Side-chain substitutions in a nanobody against a Bacteroidota nucleotidyltransferase domain protein

Target sequence: MKELRLDIKPRAHITRYVFGSAVYSDTPSDIDVAIIYDRQYVSVEDAIAYRRALVNEMRVLNSMMIDAILLSMEEEMEMAFLENAKYLAF

Starting nanobody (VHH) sequence: EVQLVESGGGLVQAGGSLRLSCAASGSTFNFFESRWYRQAPGKQRELVASITEGGRTNYVDSVKGRFTISRDNAENTLYLQMNSLKPEDTAVYYCWDAYEDETAREYWGQGTQVTVSS

Predicted structure:
Amino acid sequence: MKELRLDIKPRAHITRYVFGSAVYSDTPSDIDVAIIYDRQYVSVEDAIAYRRALVNEMRVLNSMMIDAILLSMEEEMEMAFLENAKYLAF
Amino acid sequence: EVQLVESGGGLVQAGGSLRLSCAASGSTFNFFESRWYRQAPGKQRELVASITEGGRTNYVDSVKGRFTISRDNAENTLYLQMNSLKPEDTAVYYCWDAYEDETAREYWGQGTQVTVSS
Repeated sequence: MKELRLDIKPRAHITRYVFGSAVYSDTPSDIDVAIIYDRQYVSVEDAIAYRRALVNEMRVLNSMMIDAILLSMEEEMEMAFLENAKYLAF
Repeated sequence: EVQLVESGGGLVQAGGSLRLSCAASGSTFNFFESRWYRQAPGKQRELVASITEGGRTNYVDSVKGRFTISRDNAENTLYLQMNSLKPEDTAVYYCWDAYEDETAREYWGQGTQVTVSS
């Protein structure tokens, strides 16, 4: 697993995960990130703004392309997006 | 101002195919993180497929292997190729994008009807 800089500002009611090749490869081409928010407490607009800030900061910290997906908690359950056994919360 | 407009819906027999398109108006809009949702009669709107800025695609289990989401940034168009259609795919289909401009808002299309007859 590649050493990654993941010291990104947290936000209440938003959880973030690294997944894909960055979790299991020594030579990933990008960093895949899932951002899951609780729409009872975080508007979609605030979640989009958070995604923008997170991507910009992670790209600078790691000098890598960041590919993010933004899902509400209900959408993540429907998509079963994190069923890949190789993800890391940060 | 940006508007998303779906097209390509219609009536098709089970086993058939349709290709949905979603065009964005406005000279400054580009599809970024995009999705197709659908809403069947009497049901809640559900996520069907997504494509990230980097091109990673994801699907709900019920459409995996049959539907393909894609994006053409040069044509400013989002697509959903639907193959092996089933009656349970009958719904109004909506495109969606979370374009990152200074407003940080989501954009919805008005929807296109897909009806699959048995």

The target is a polymerase beta nucleotidyltransferase domain-containing protein from Bacteroidota. At the center of the site is a strand running from Asp67 to Leu71. On one side, a helix presents Val44, Glu45, Ile48, Ala49, Arg51 and Arg52. On the other lie helical Glu75, Glu78, Met79 and Phe81, with Phe19, Asp30 and Asp32 nearby.

Every structure and binding effect described here comes from computation, not measurement. Residues are numbered sequentially along each chain, without an antibody numbering scheme. Each step makes substitutions in the parent, the best nanobody so far.

Step 1. For R35Y+T52Y+E106Y, we'd expect binding to be far weaker than the parent's. In the starting nanobody, Arg35 of CDR1 hydrogen-bonds to the backbone of target Leu70 and forms a salt bridge with Glu75. Thr52 of CDR2 meets target Asp67 and Ile69, and Glu106 of CDR3 rests on target Val44. The variant has no reliable modelled pose. Lost charge pairing and added bulk are plausible causes, but no tyrosine is tested alone.

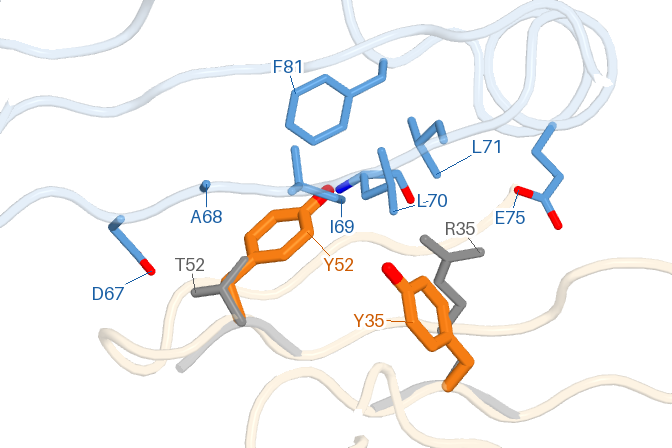
T52Y and R35Y laid onto the parent's pose near target Asp67, Leu70 and Glu75, with old side chains gray, new ones orange and target residues blue. Here and below, any dashes link polar atoms that lie close in one sampled model; the text counts only contacts that most of the models share.

Step 2. For E53D+R56Q+R105L, the model expects binding to fall sharply. The nanobody's Glu53 and Arg105 only graze the target, whereas its Arg56, in CDR2, lies against target Phe19 and pairs with Asp32. Neutral glutamine cannot form that salt bridge, which makes R56Q the likeliest cause, although the variant yields no trustworthy pose to inspect.

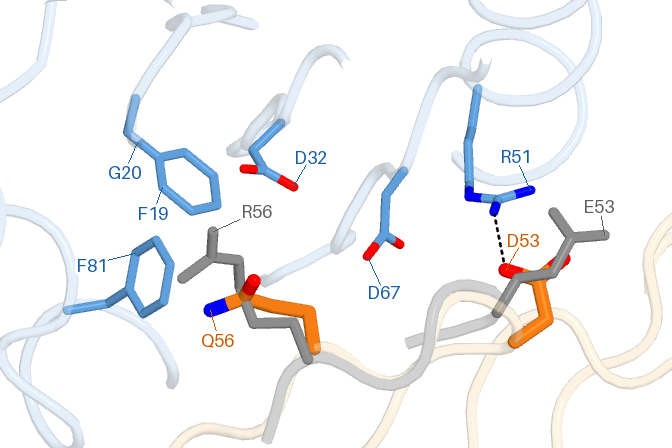
R56Q and E53D near target Phe19, Asp32, Arg51 and Asp67.

Step 3. Seemingly, the R105V variant's predicted affinity is lower than the parent's. Valine at this CDR3 position settles against target Glu45 and Ile48, which arginine hardly reaches, and nanobody Glu100 gains a salt bridge to target Arg52. However, the nanobody's Glu33, Tyr37 and Ala98 lose their packing against target Leu70, Glu75 and Ile48, respectively. The gain at the edge appears to cost a closer fit at the center.

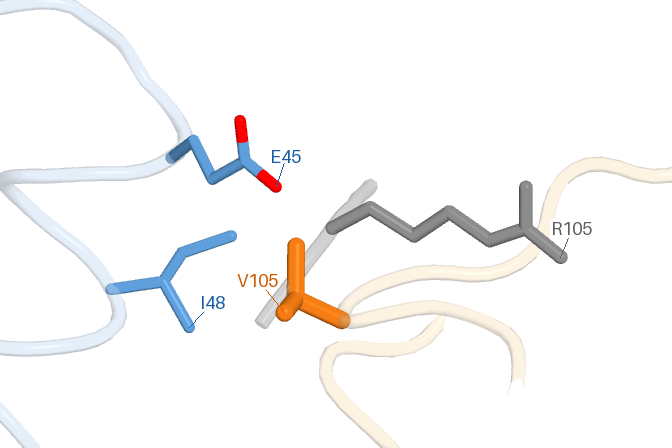
R105V beside target Glu45 and Ile48.

Step 4. For F29G+N58Y, we'd expect stronger binding than the parent's. Position 29, in CDR1, makes no lasting contact as either residue. In CDR2, Asn58 touches target Met79 and Phe81, while Tyr58 also reaches Phe19 and Ile69, and an aromatic ring suits this hydrophobic patch. Nanobody Arg56 trades its contact with target Phe19 for added salt bridges to Asp30 and Asp67, though Thr52 slips off target Ile69. The tyrosine is the likelier source of the gain, but it is not isolated. Both substitutions are carried forward.

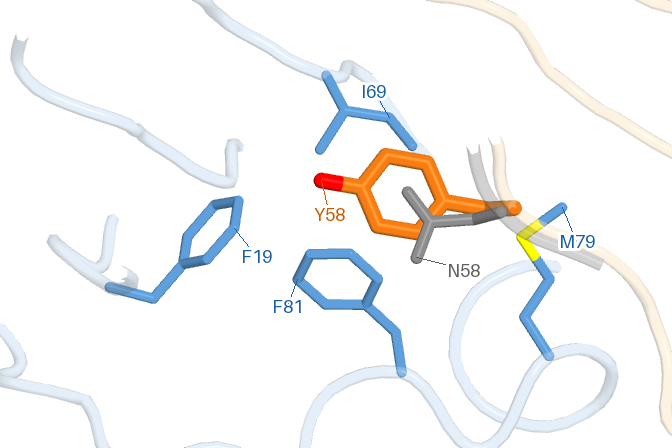
N58Y among target Phe19, Ile69, Met79 and Phe81.

Step 5. For E100D, the model expects binding to rise. In the parent, Glu100 of CDR3 lies against target Arg52 without forming a salt bridge to it. Aspartate keeps the contact and adds the bridge. The charge is unchanged, so the shorter side chain probably places its carboxylate better. This variant becomes the parent.

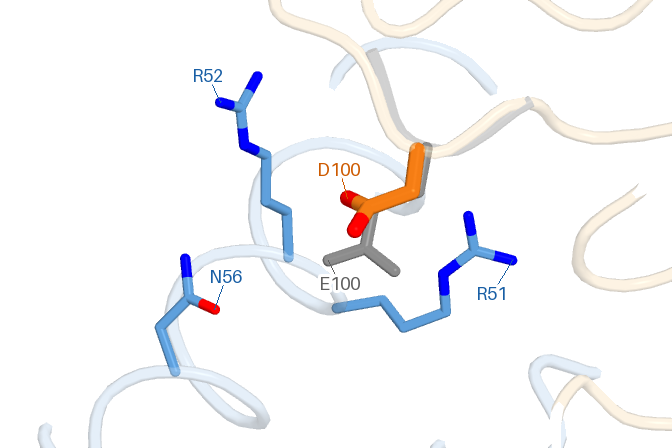
E100D beside target Arg51, Arg52 and Asn56.

Step 6. The G54K+Y58W+A104G variant's affinity appears, by prediction, to be much lower than the parent's. Lys54 of CDR2 retains glycine's backbone hydrogen bond to target Asp67 and adds packing there and on Met65. Trp58 covers the same target residues as tyrosine. In CDR3, Gly104 gives up alanine's fit against target Ile48 and Ala49. That lost methyl group may matter, as may strain from replacing Gly54, but the contacts alone do not explain so large a drop.

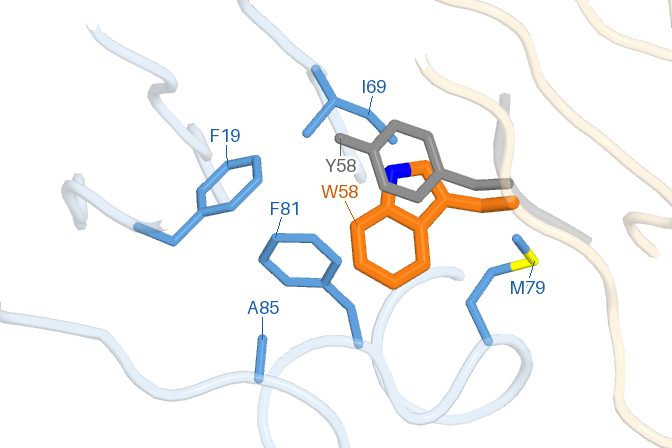
Y58W among target Phe19, Ile69, Met79 and Phe81.

Step 7. For A98D, we'd expect binding to be weaker than the parent's. Ala98 of CDR3 touches target Ile48, and its backbone hydrogen-bonds to Arg51. Aspartate stays against Ile48 and forms a salt bridge with Arg51, while the backbone at positions 98 and 99 now bonds to target Arg52. Nanobody Glu33, however, loses its packing on target Leu70. The new ion pair may not repay that loss or the cost of putting a carboxylate beside isoleucine.

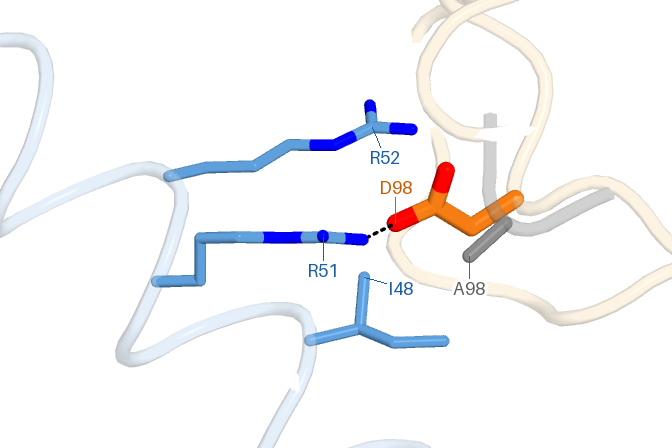
A98D near target Ile48, Arg51 and Arg52.

Step 8. For F31P+E33Q+A98G, the model expects binding to increase. Position 31, in CDR1, has no persistent contact before or after. Gln33 gives up glutamate's salt bridge to target Arg51 but keeps its packing on Ile69 and Leu70 and its hydrogen bond to the Leu70 backbone. Gly98 loses alanine's contacts, while nanobody Phe32 extends from target Arg51 onto Ile48 and Leu70. Removing the methyl may make room for the ring, and a neutral amide may be easier to bury, though the effects cannot be separated. All three substitutions join the parent.

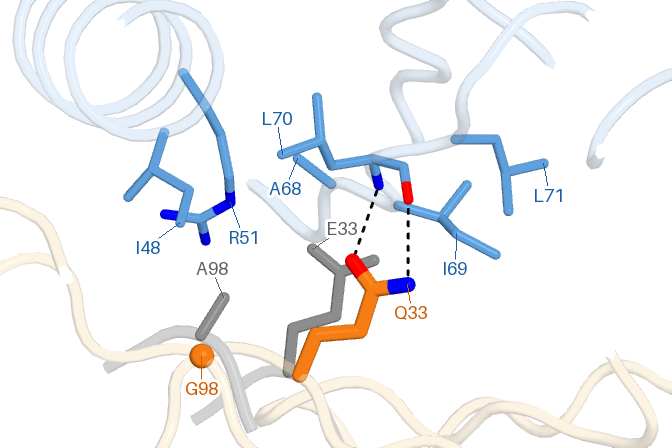
E33Q and A98G near target Ile48, Arg51, Ile69 and Leu70.

Step 9. Seemingly, G54D+R105L has a lower computed affinity than the parent. Gly54 now only brushes target Asp67, and aspartate brings a second negative charge close to it. Leu105 is as peripheral as arginine was, grazing target Glu45 and Ile48. Nanobody Thr52 gains some packing on target Asp67, but repulsion or the loss of glycine's flexibility may outweigh it.

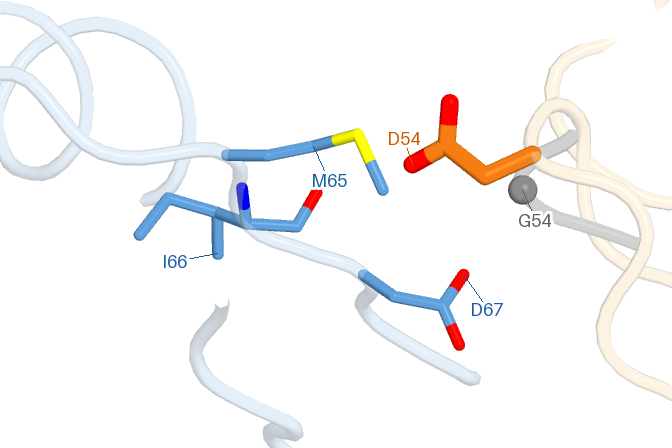
G54D near target Met65, Ile66 and Asp67.

Step 10. For Q33K+R35Y+D101Q, we'd expect far weaker binding than the parent's, and the model settles on no dependable pose. The parent's Gln33 and Arg35 both hydrogen-bond to the backbone of target Leu70, and Arg35 also pairs with Glu75. Disturbing both probably matters more than changing Asp101, which bonds to target Arg52 through its own backbone.

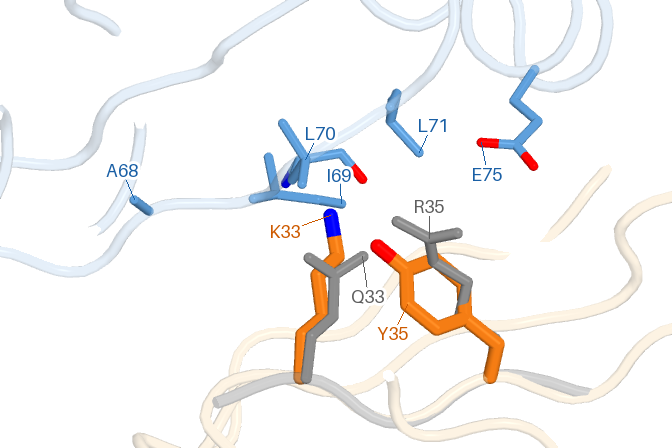
Q33K and R35Y laid onto the parent's pose near target Ile69, Leu70 and Glu75.

Step 11. For Q33I+R35H, the model expects binding to fall steeply, again without a credible pose. Isoleucine has no side-chain donor for the backbone of target Leu70. Histidine is shorter than arginine and mostly neutral, making it a poor partner for target Glu75. This pair of CDR1 positions looks important, although neither has been varied alone.

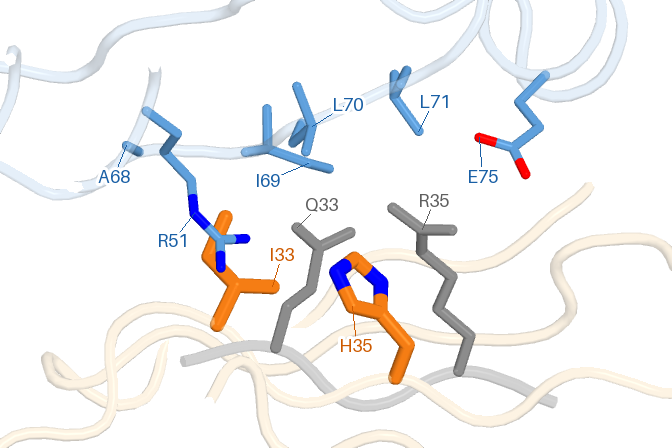
Q33I and R35H near target Ile69, Leu70 and Glu75.

Step 12. The S50R+R56K+D101N variant's modelled affinity seems much lower than the parent's. Lys56 keeps arginine's salt bridges to target Asp30 and Asp32 but misses Asp67. Asn101 preserves the backbone bond to target Arg52. Arg50, replacing a small CDR2 serine near target Ile69 and Met79, makes little contact. Meanwhile, nanobody Gln33 loses its hold on target Leu70, and framework Leu47 leaves target Glu75. The bulky Arg50 may unseat the interface, with lysine's narrower reach adding to the cost.

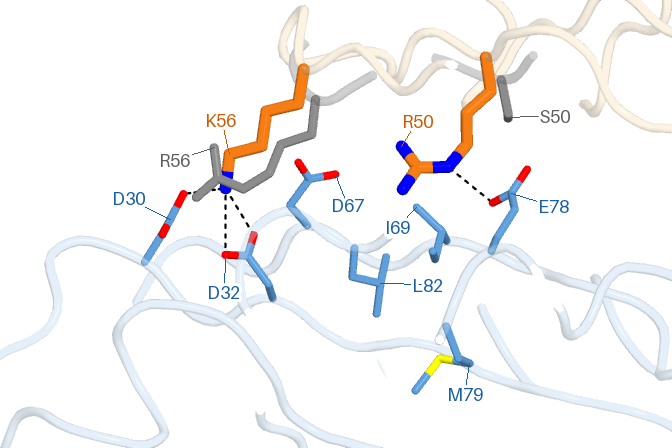
R56K and S50R near target Asp30, Asp32, Asp67, Ile69 and Met79.

Step 13. For T52N+D100R+D101Q, we'd expect binding to be much weaker than the parent's. Asn52 reproduces threonine's contacts with target Asp67 and Ile69, and Gln101 keeps the backbone bond to target Arg52. In this parent Asp100 forms a salt bridge with target Arg51. Arginine removes that bridge and sets a positive charge against target Arg52, the most evident liability. Nanobody Gln33 also loses its packing on target Ile69 and Leu70.

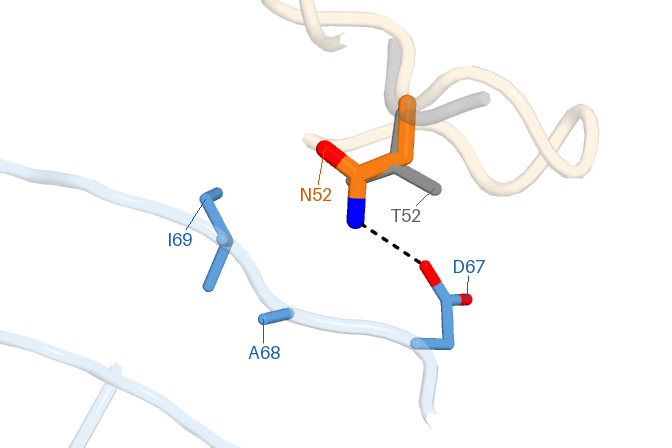
T52N beside target Asp67, Ala68 and Ile69.

Step 14. For R56M+Y99N, the model expects binding to fall. Met56 fits against target Phe19, Asp32, Asp67 and Ile69, but forfeits arginine's salt bridges to the aspartate cluster. Position 99, in CDR3, scarcely meets target Ile48 as either residue, and nanobody Leu47 loses its backbone bond to target Glu78. Hydrophobic contact seems only a partial replacement for charge pairing here.

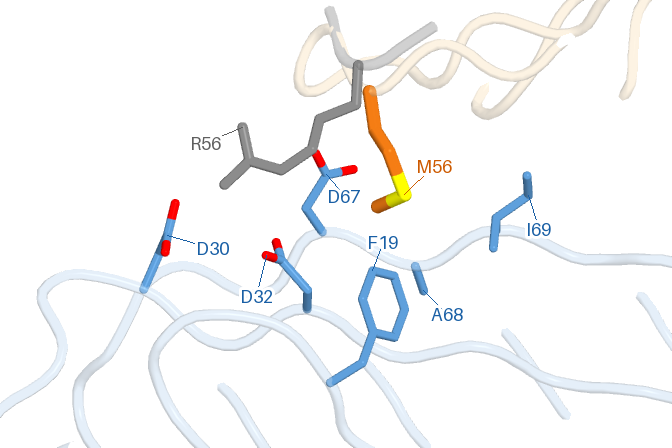
R56M among target Phe19, Asp30, Asp32, Asp67 and Ile69.

Step 15. Seemingly, the predicted affinity of R56P+E106K is far below the parent's, and no convincing pose emerges. The parent's Glu106 rests on target Val44 close to Glu45, so lysine could in principle relieve a repulsion. Proline, however, removes the Arg56 salt bridges and constrains the CDR2 backbone, which could mask any such benefit.

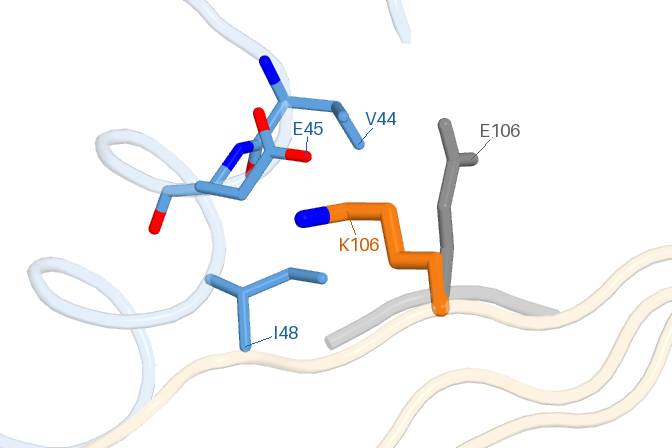
E106K laid onto the parent's pose near target Val44, Glu45 and Ile48.

Step 16. For R56Y, we'd expect far weaker binding than the parent's. Tyrosine abandons target Asp30, Asp32 and Asp67 and lies against Phe19 and Phe81. Nanobody Tyr58 loses target Phe19 and Ile69, bonding instead to the backbone of Ala80 and Phe81, and Leu47 loses its bond to target Glu78. This single substitution isolates position 56: the ring leaves the acids unpaired and apparently competes with Tyr58 for the same patch.

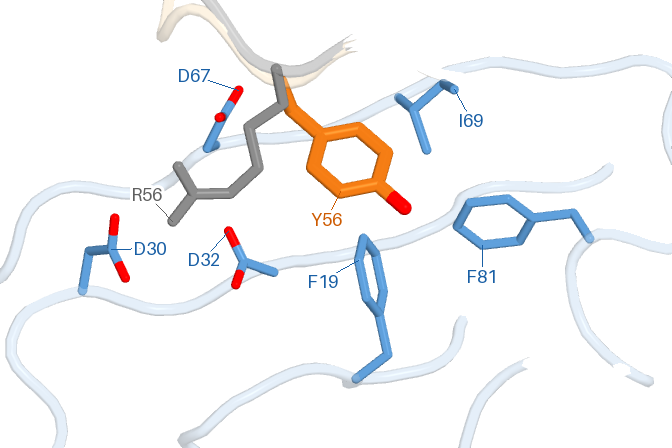
R56Y near target Phe19, Asp30, Asp32, Asp67 and Phe81.

Step 17. For F32Y+Y99N, the model expects binding to drop sharply. Tyr32 touches target Ile48, Arg51 and Leu70 just as phenylalanine does, and Asn99 remains marginal. The only contact lost is the packing of nanobody Gln33 on target Leu70, which hardly explains the size of the effect. Burying a hydroxyl may be costly, or Tyr99 may support the CDR3 loop.

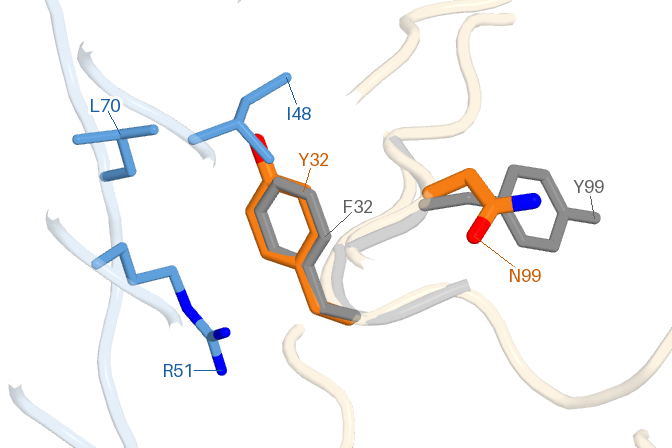
F32Y and Y99N near target Ile48, Arg51 and Leu70.

Step 18. The Y59R variant's predicted affinity is about the same as the parent's. Tyrosine and arginine at this CDR2 position both only skim target Met79, so the side chain probably contributes little to recognition. The parent is retained.

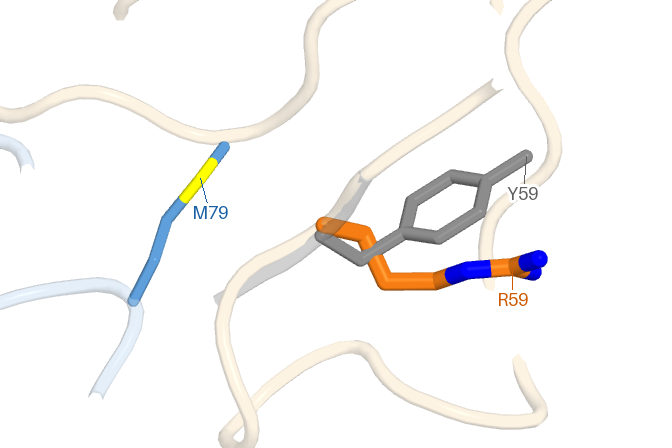
Y59R near target Met79.

The best design overall is the one from step 8, carrying F29G+F31P+E33Q+N58Y+A98G+E100D. It has a confidently modelled interface and is predicted to bind far better than the starting nanobody.

Final sequence: EVQLVESGGGLVQAGGSLRLSCAASGSTGNPFQSRWYRQAPGKQRELVASITEGGRTYYVDSVKGRFTISRDNAENTLYLQMNSLKPEDTAVYYCWDGYDDETAREYWGQGTQVTVSS

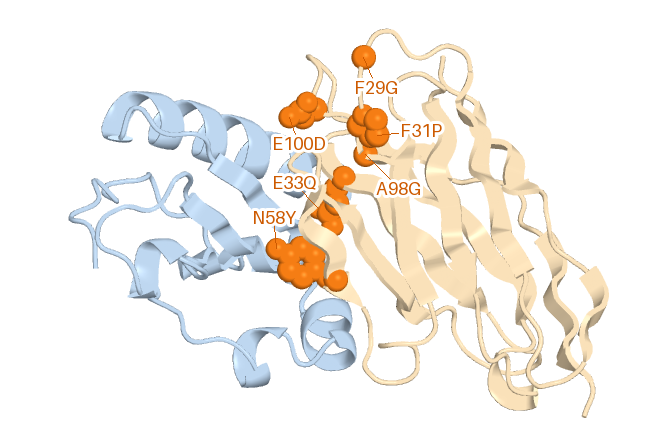
The final complex, with the target pale blue, the nanobody pale orange and side chains that differ from the start as orange spheres.

The predictions favor a nanobody that grips the target's central strand with hydrogen-bond donors: Gln33 and Arg35 at the Leu70 backbone, and Thr52 at Asp67. Around these, they favor matched charges, with nanobody Arg35 at target Glu75, Arg56 at the Asp30, Asp32 and Asp67 cluster, and a short acid, Asp100, beside target Arg51 and Arg52.

The preferred hydrophobic contacts come from nanobody Tyr58 on target Phe19, Ile69, Met79 and Phe81, and from Phe32 on target Ile48 and Leu70, with small residues at nanobody positions 98 and 104. Framework Tyr37, Leu47 and Val60 cover the helix bearing target Glu75, Glu78 and Met79, but are never varied. Nanobody position 59 tolerates arginine.

Single substitutions argue against tyrosine at nanobody position 56, aspartate at 98 and valine at 105. Combined substitutions suggest, less firmly, avoiding replacement of Arg35 or Gly54, bulk at 50, a hydroxyl at 32 and positive charge at 100. Throughout, the predictions tend to favor new contacts that leave the packing on target Leu70 and the pairing with the aspartate cluster intact.